Engineer: A lone phenylalanine, in a loop with a proline close by on either side, marks this site on thiamine-phosphate synthase from Listeria monocytogenes serotype 4b. The binder is a 71-residue helical minibinder.

The target sequence: MRAELAVYFIAGTQDIVRGTLPGVLEEALKAGITCFQYREKGAGSLQTASERKEMALECQQLCTKYQVPFIINDDVALALEIGADGIHVGQNDEEIRQVIASCAGKMKIGLSVHSVSEAEEAERLGAVDYIGVGPIFPTISKADAESVSGTAILEEIRRAGIKLPIVGIGGINETNSAEVLTAGADGVSVISAITRSDDCYSVIKQLKNPGYPS

The starting binder: SRYSREQMIAAFEEAIREFEKMIREAGGNHPGLLYNLQLVRQAYERFLAAPSVADFRFTEDEMHAMDAAGQ

Modelled complex:
Amino acid sequence: MRAELAVYFIAGTQDIVRGTLPGVLEEALKAGITCFQYREKGAGSLQTASERKEMALECQQLCTKYQVPFIINDDVALALEIGADGIHVGQNDEEIRQVIASCAGKMKIGLSVHSVSEAEEAERLGAVDYIGVGPIFPTISKADAESVSGTAILEEIRRAGIKLPIVGIGGINETNSAEVLTAGADGVSVISAITRSDDCYSVIKQLKNPGYPS
Amino acid sequence: SRYSREQMIAAFEEAIREFEKMIREAGGNHPGLLYNLQLVRQAYERFLAAPSVADFRFTEDEMHAMDAAGQ
């Protein structure tokens, strides 16, 4: 899973300001994203199971065309029904054990963690394929920022001897991704860096080659 | 800590301004942007009520809403 975490795009229809989710996704796939998570949540998302499944199948077909892993957020039943490449869930000990029981050996399992102890437990479970660690950056306005990096959690997890693949989450873009990888992540996840970009090719190239300005 | 209280306040206020701008540009009726704005405002209220920065945690949904604002 480690190589597939390099440029991890997360989105649902609620995140699209211009165009459509499949249109944005296909441009991101052409530009070289390495993983996509379908996260369809909240009042502005597709509200019926039929609509969510139809959108998930369309996004999955695009990901398959470009040989990119297709990950479902939270919805284990949907992930199993359509044969997703993975499932990603948040912290709930009862939920993760049920996800492992249903999905281990069938698809990849990702887990969000927020502390060294949660990362240790994820590794101890033995069935988690990667962890998402965040938020890395709540950033202030760039104009005046003397920011304190939130990457220390990544260094702490690695110092604790955790070997799981890590994707950094929260506030990451092409200007700060190199710092996240240096701290011990194997990749970065983004939403707005892609969905709000006028040039997703440039953004994605920089995310794939951090520290090398275009 | 990793984040000062002032840094967090600035992040919340910038996220609110960005969603308000995007909603105006979308013509005022974008359910996804409106929902994300609501999440950010609720998180901000909870943050202001927290005893310290160290006692505050984003929910997963709130974290993704902040990211959607470029924060």
């Amino acid at each position: 899973m480690r190589a597939e975490l390099a440029v991890y795009f997360i989105a649902g229809t609620q995140d699209i300001v211009r165009g459509t989710l499949p249109g944005v996704l296909e441009e991101a796939l052409k530009a070289g994203i390495t993983c996509f998570q379908y996260r369809e949540k909240g009042a502005g998302s597709l509200q019926t199971a039929s609509e969510r499944k139809e959108m998930a199948l369309e996004c999955q077909q695009l990901c398959t065309k470009y040989q990119v892993p297709f990950i479902i957020n939270d919805d284990v039943a949907l992930a199993l029904e359509i044969g997703a490449d993975g499932i990603h869930v948040g912290q709930n000990d009862e939920e993760i054990r049920q996800v492992i029981a249903s999905c281990a050996g069938k698809m990849k399992i990702g887990l969000s963690v927020h502390s060294v102890s949660e990362a240790e437990e994820a590794e101890r479970l033995g069935a988690v394929d990667y962890i998402g660690v965040g938020p890395i950056f709540p950033t202030i306005s760039k104009a005046d920022a003397e920011s304190v990096s939130g990457t220390a959690i990544l260094e702490e997890i690695r110092r604790a001897g955790i070997k799981l693949p890590i994707v950094g989450i929260g506030g990451i873009n092409e200007t700060n991704s190199a710092e996240v990888l240096t701290a011990g992540a194997d990749g970065v996840s983004v939403i707005s860096a892609i969905t709000r970009s006028d040039d997703c090719y440039s953004v994605i190239k920089q995310l794939k080659n951090p520290g090398y300005p275009s | 800590s990793r984040y000062s209280r002032e840094q967090m306040i600035a992040a919340f206020e910038e996220a609110i301004r960005e969603f308000e701008k995007m909603i105006r540009e979308a013509g005022g009726n974008h359910p996804g942007l409106l929902y994300n704005l609501q999440l950010v405002r609720q998180a901000y209220e909870r943050f202001l009520a927290a005893p310290s920065v160290a006692d505050f945690r984003f929910t997963e949904d709130e974290m993704h809403a902040m990211d959607a604002a470029g924060q």

Analyst: Nothing here comes from an assay; every structure and every effect on binding is a model's prediction. Each mutant carries swaps in the binder and is compared with the working design, the best so far.

Engineer: Take Y to H at position 35, in helix 2, where the tyrosine rests against target G42 and A43. Does this mutant lose affinity?

Analyst: Yes, predicted affinity is lost, and the starting binder stays the working design. No reliable bound arrangement emerges. Perhaps the smaller, more polar ring covers that loop poorly.

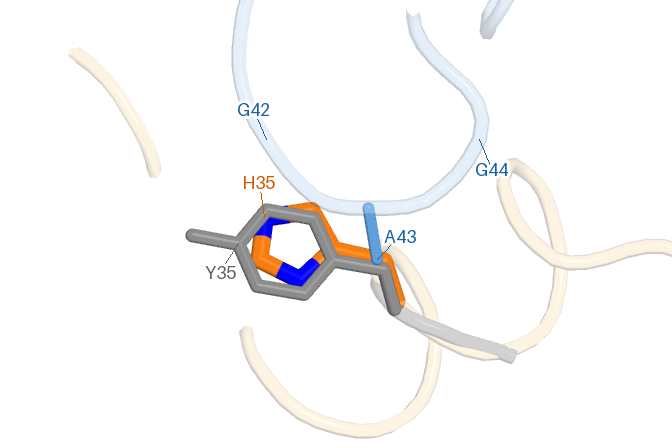
Y to H at position 35 beside target G42, A43 and G44, with the old side chain gray, the new one orange and target residues blue. The close-ups each come from a single predicted structure, whose polar contacts are dashed; the text counts only contacts that most of the models share.

Engineer: What do N to T at position 36 and F to M at position 58 do to affinity? The asparagine grazes target Q14 and D15, and the loop phenylalanine lies on target P135.

Analyst: They greatly reduce predicted affinity, leaving the binder's placement uncertain. Aromatic rings stack well on proline, so losing one may hurt, but neither swap is isolated.

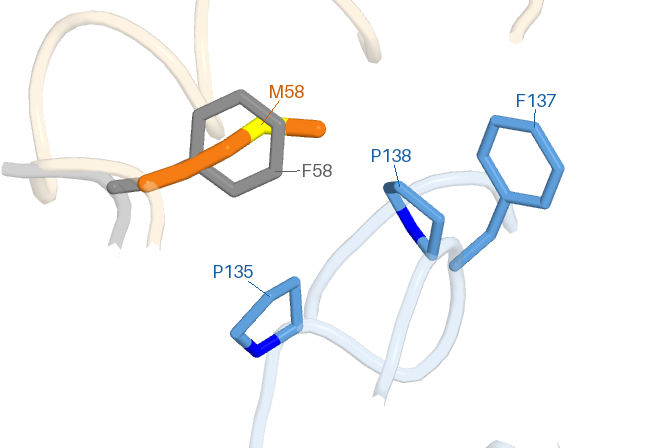
F to M at position 58, near target P135, F137 and P138.

Engineer: Is N to T at position 36 bad news alongside H to D at position 64 and Q to I at position 71? H64, in helix 3, leans on target R39 and I191; the terminal Q71 skims target F137, P138 and G171.

Analyst: Yes, very bad news for predicted binding, with no dependable complex. Aspartate might suit an arginine, but its charge could be costly beside the hydrophobic I191. The other swaps may contribute.

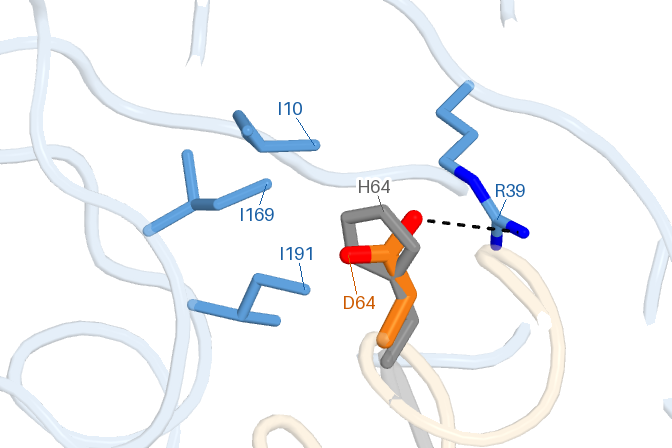
H to D at position 64, among target I10, R39, I169 and I191.

Engineer: In helix 3, E60 hydrogen-bonds to target S112, and M63 covers target G134, P135 and I169. Is binding preserved, improved or reduced following E to D at position 60 and M to F at position 63?

Analyst: Reduced, in the prediction, and the binder has no clear placement. A rigid ring may fit badly where methionine can bend, or the shorter acid may lose its partner.

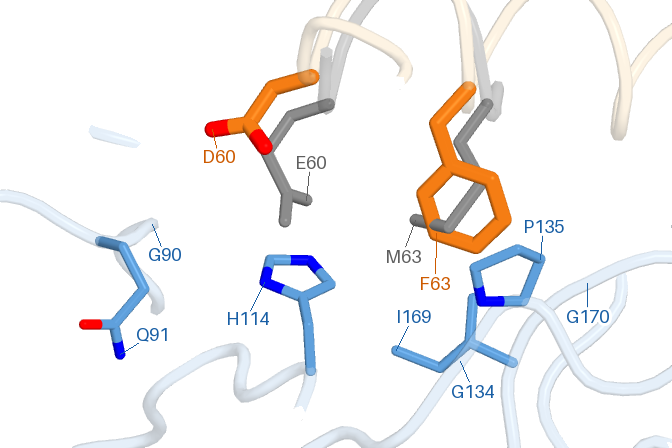
M to F at position 63 and E to D at position 60, near target H114, G134, P135 and I169.

Engineer: Now E to D at position 60 comes with R to Y at position 2 and Q to N at position 71. R2, in the opening loop, has no steady partner, and Q71 makes only glancing contact. Is this likely to harm binding?

Analyst: No, it is predicted to be beneficial, and all three swaps enter the working design. Y2 hydrogen-bonds through its backbone to target S149, D60 bonds to target H114, and N71 remains loosely engaged. Binder H64 and D67 also gain bonds to target D15 and the G171 backbone, respectively. Credit is shared, but D60 is acceptable here, which casts suspicion on the earlier phenylalanine at 63.

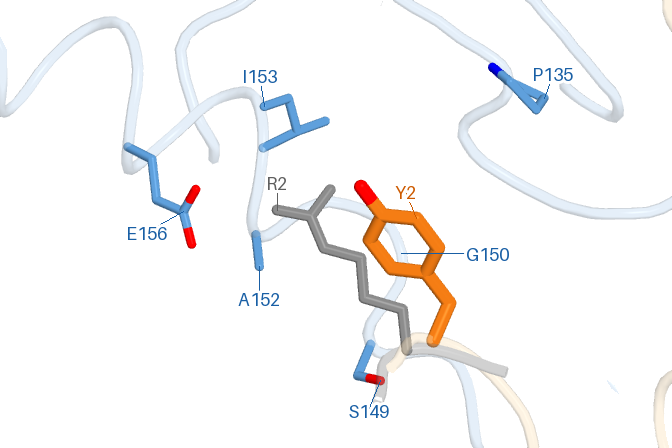
R to Y at position 2, near target S149, G150, A152 and E156.

Engineer: Consider Y to L at position 3, Y to I at position 35 and D to S at position 67. Y3 lies on target F137 and P138, and Y35 on G42 and A43. D67, in helix 3, touches target G170 and I191 and bonds to G171 and S192. Does the mutant lose affinity?

Analyst: Yes, the predicted loss is large, with no trustworthy pose. Two rings disappear along with an acid suited to backbone amides, and any of them could matter.

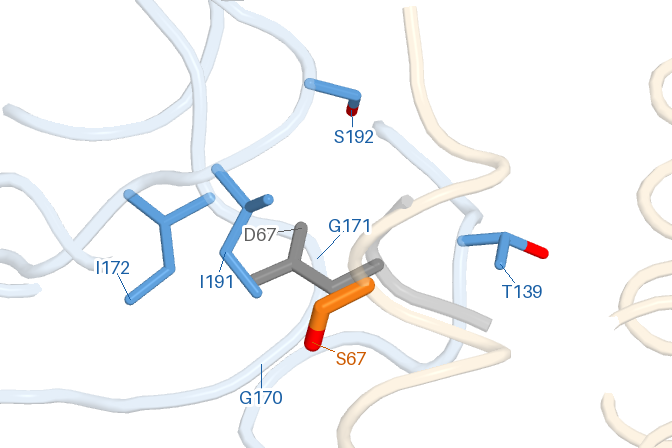
D to S at position 67, beside target G170, G171, I191 and S192.

Engineer: What does N to Q at position 36 do to affinity? The asparagine only brushes target D15.

Analyst: It raises predicted affinity, and Q36 joins the working design. It hydrogen-bonds to target D15 and the Q14 backbone, probably because the extra methylene brings its amide within reach. Elsewhere, binder A11 meets target T139 and binder M22 meets target V17.

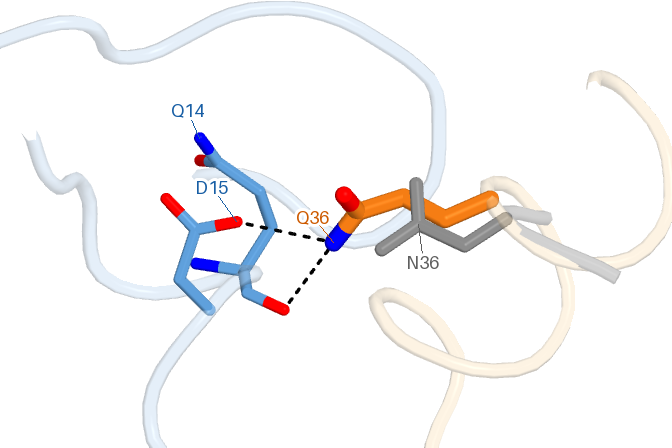
N to Q at position 36, beside target Q14 and D15.

Engineer: Are Q to L at position 36 and N to M at position 71 bad news? Q36 holds those bonds, while N71 grazes target I140, S192 and R196.

Analyst: Yes, predicted binding is far worse. L36 hardly reaches target Q14 and D15, although M71 settles on target T139 and makes a backbone bond with G171. Leucine's side chain cannot hydrogen-bond, a plausible cause, but binder Y2 also loses its hold on target A152 and E156.

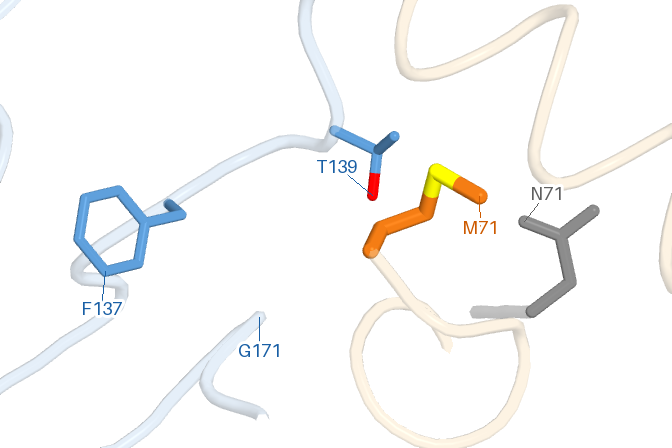
N to M at position 71 near target F137, T139 and G171, with the old binder laid onto the new pose.

Engineer: Next come A to Q at position 11, R to K at position 57 and D to T at position 60. A11, in helix 1, sits against target P138 and T139, R57 has no steady partner, and D60 now only skims target H114 and its surroundings. Is binding preserved, improved or reduced?

Analyst: Sharply reduced in the model, with no settled complex. Glutamine may crowd the loop, or removing the acid near target R39 may hurt.

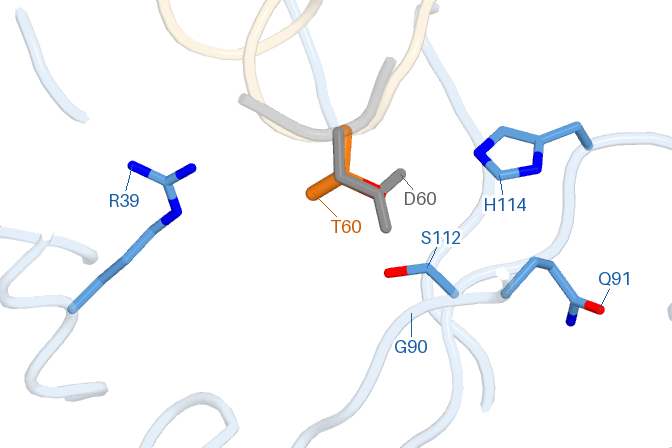
D to T at position 60, among target R39, G90, Q91, S112 and H114.

Engineer: Is M to E at position 63 likely to be harmful? The methionine rests on target G134 and P135.

Analyst: No, it is predicted to be about neutral, and the working design keeps M63. Glutamate still touches target P135 and adds a hydrogen bond to H114, which may offset the cost of partly burying a charge.

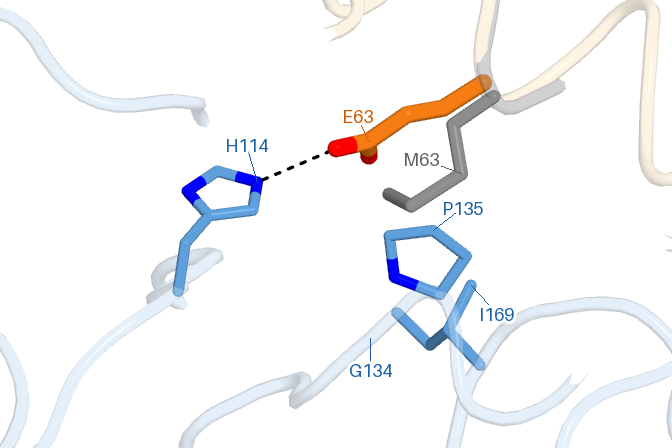
M to E at position 63, near target H114, G134, P135 and I169.

Engineer: Does a mutant with A to H at position 11 and R to Y at position 57 lose affinity? Again, A11 touches target P138 and T139, and the loop residue R57 is unengaged.

Analyst: No, predicted affinity is roughly preserved, and neither swap is kept. H11 retains target P138, while Y57 finds no lasting contact. Position 11 apparently tolerates some extra bulk, so size alone is a weak explanation for the mutant with glutamine there.

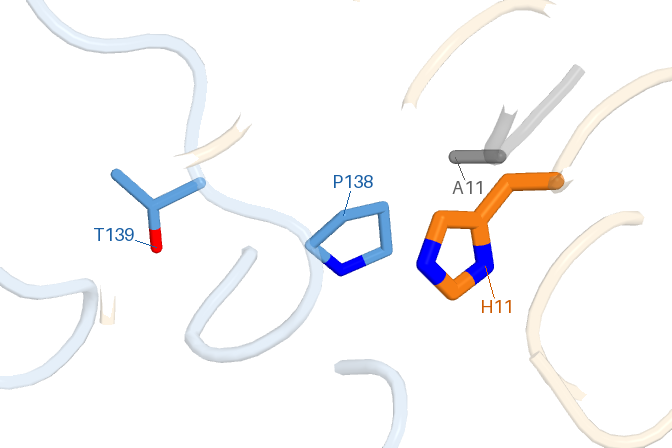
A to H at position 11, beside target P138 and T139.

Engineer: What do H to Y at position 30, A to N at position 69 and N to Y at position 71 do to affinity? H30, in a loop, bonds to the target's I16 backbone, A69's backbone bonds to target R196, and N71 touches lightly.

Analyst: They reduce it greatly, by prediction. Y30 lies on target V17, N69 bonds to R196 and Y71 meets I140. Yet the bond to I16 goes, as do those from binder Y2 and Y3 to target E156 and I136. The new packing may come at the expense of those anchors.

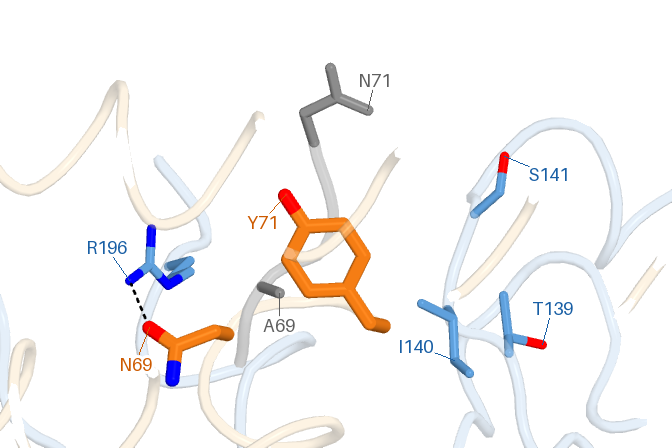
N to Y at position 71 and A to N at position 69 near target I140 and R196, with the old binder laid onto the new pose.

Engineer: Is Y to F at position 35, the ring over target G42 and A43, bad news for binding?

Analyst: Yes, the model says so. F35 covers the same residues, so its own contacts don't explain the drop. Binder Q36 loses its bond to target Q14, and binder M22 leaves target V17, suggesting that the hydroxyl matters indirectly.

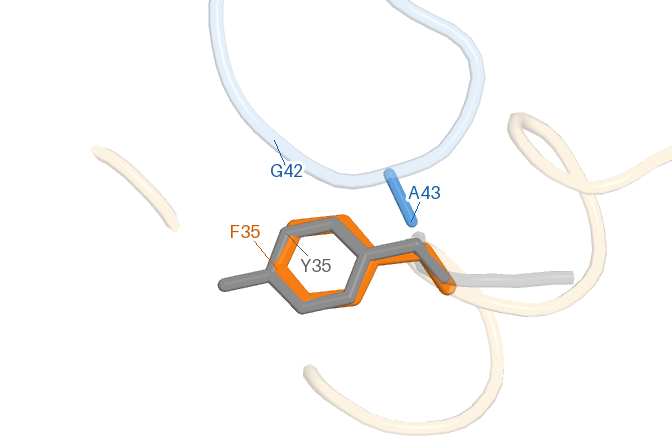
Y to F at position 35, beside target G42 and A43.

Engineer: Take Y to R at position 35, A to F at position 69 and N to Q at position 71. Y35 covers that same loop, A69 bonds to target R196, and N71 brushes it. Is binding preserved, improved or reduced?

Analyst: Predicted binding is much reduced, without a credible pose. Losing Y35 fits the earlier results, though a bulky ring at 69 could also interfere.

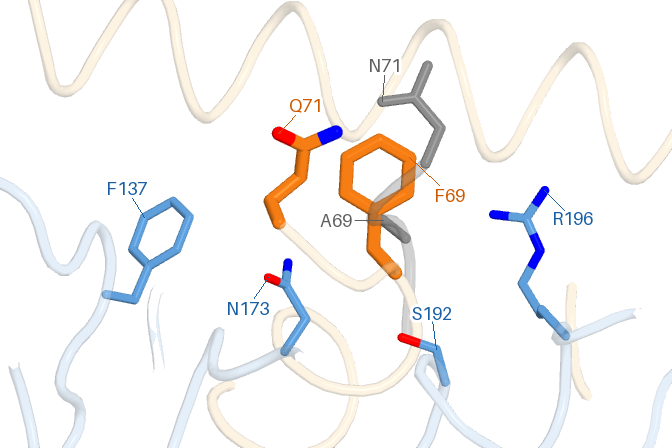
N to Q at position 71 and A to F at position 69 near target F137, N173, S192 and R196, with the old binder laid onto the new pose.

Engineer: Are Y to R at position 2, Q to N at position 36 and N to Q at position 71 likely to be harmful? Y2 touches target A152 and bonds to E156, Q36 bonds to target Q14 and D15, and N71 is loosely placed.

Analyst: Yes, they are predicted to be very harmful. R2 and N36 make only faint contact, although Q71's backbone bonds to target N173. Undoing the two earlier swaps at 2 and 36 probably outweighs that gain.

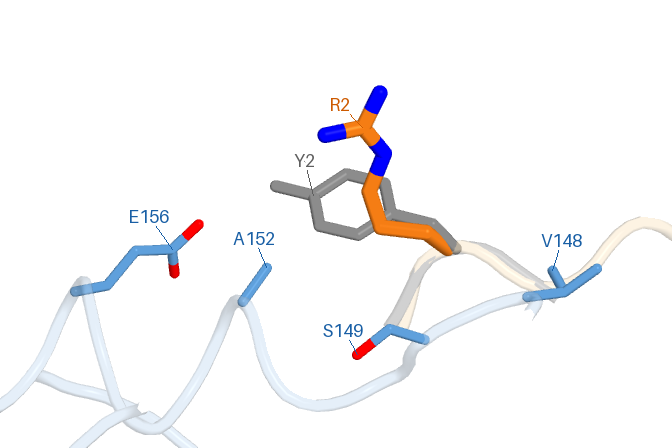
Y to R at position 2, near target V148, S149, A152 and E156.

Engineer: Does a mutant with Y to W at position 3 and Q to Y at position 7 lose affinity? Y3 lies on target F137, P138 and G150 and bonds to the I136 and F137 backbones. Q7, in helix 1, grazes target S147 and V148.

Analyst: No, it gains predicted affinity, and both swaps enter the working design. W3 spans target P135, P138 and G150, keeping the I136 bond. Y7 rests on target P138, T139 and D144 and bonds to the T139 backbone. Rings bearing hydrogen-bond donors seem to suit this loop's prolines and exposed backbone, though neither swap is isolated.

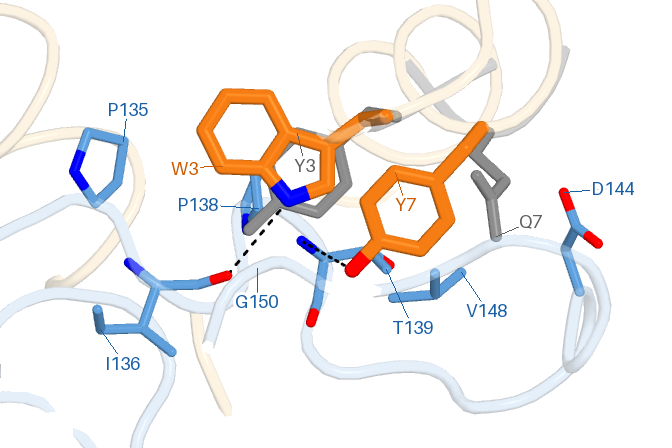
Y to W at position 3 and Q to Y at position 7, near target P135, I136, P138, T139 and D144.

Engineer: What do Y to L at position 2, H to E at position 64 and A to N at position 68 do to affinity? Y2 contacts target S149, A152, I153 and E156. H64 bonds to target D15 and R39 and touches I191, while A68 brushes D15, I191, S192 and R196.

Analyst: They cut predicted affinity steeply, and the docking is unresolved. Glutamate could repel target D15, and leucine cannot replace tyrosine's bond to E156.

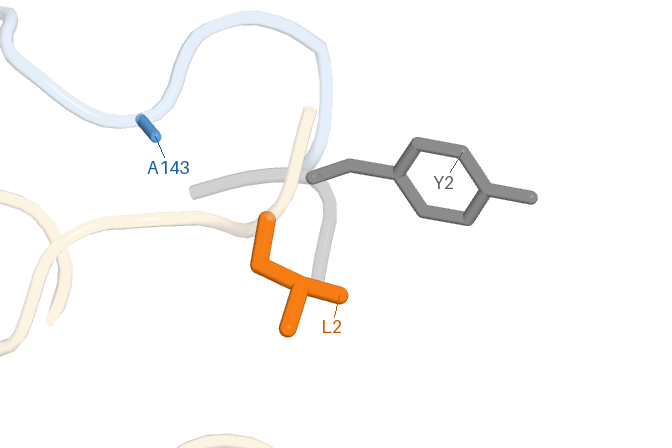
Y to L at position 2 with target A143, the old binder laid onto the new pose.

Engineer: Are M to E at position 22, H to R at position 64 and G to M at position 70 bad news? M22, in helix 1, lies on target V17 and R196, H64 bridges target D15 and R39, and G70's backbone bonds to target S192 and R196.

Analyst: Yes, very bad for modelled binding, with no convincing complex. Arginine could repel R39, glutamate suits V17 poorly, and replacing glycine may strain the tail. These effects cannot be separated.

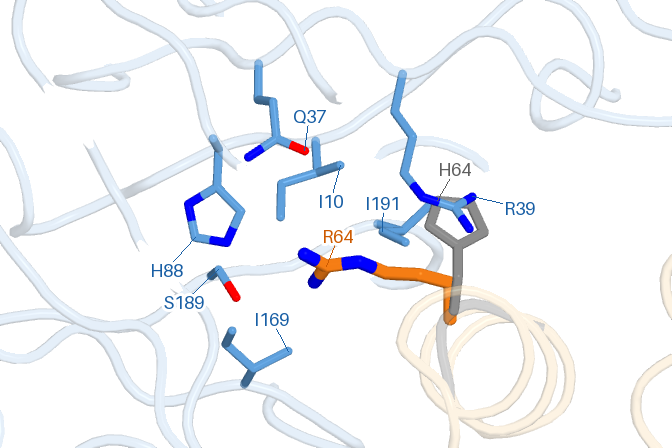
H to R at position 64, among target I10, Q37, R39, H88 and I191.

Engineer: Which design is best overall?

Analyst: The one carrying Y2, W3, Y7, Q36, D60 and N71. It is predicted to bind far better than the start, with a confidently modelled interface.

Its sequence: SYWSREYMIAAFEEAIREFEKMIREAGGNHPGLLYQLQLVRQAYERFLAAPSVADFRFTDDEMHAMDAAGN

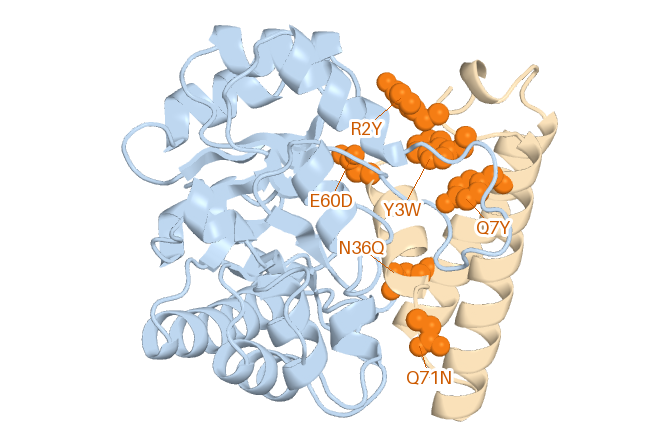
The whole final complex, with the target pale blue, the binder pale orange and side chains that differ from the start as orange spheres.

Engineer: What does this target want from a binder?

Analyst: The predictions favor aromatic side chains that can hydrogen-bond at binder positions 2, 3 and 7, covering the target's P135 to T139 loop and the helix bearing E156. In helix 2, they favor tyrosine at 35 over target G42 and A43, and glutamine at 36 to reach Q14 and D15. Single swaps support those last two choices.

In helix 3, the favored design has D61 pairing with target R39 and K41, H64 between target D15 and R39, and D67 against the target's G171 backbone. Binder F58 covers target P135, while binder E18 and the backbone at 69 and 70 hold target R196. Position 63 accepts methionine or glutamate, and 11 accepts alanine or histidine.

The predictions argue against replacing Y35, even with phenylalanine. Less certainly, since the swaps come in groups, they discourage a charged residue at 64, a short or hydrophobic one at 36, and extra packing at the tail that sacrifices hydrogen bonds elsewhere.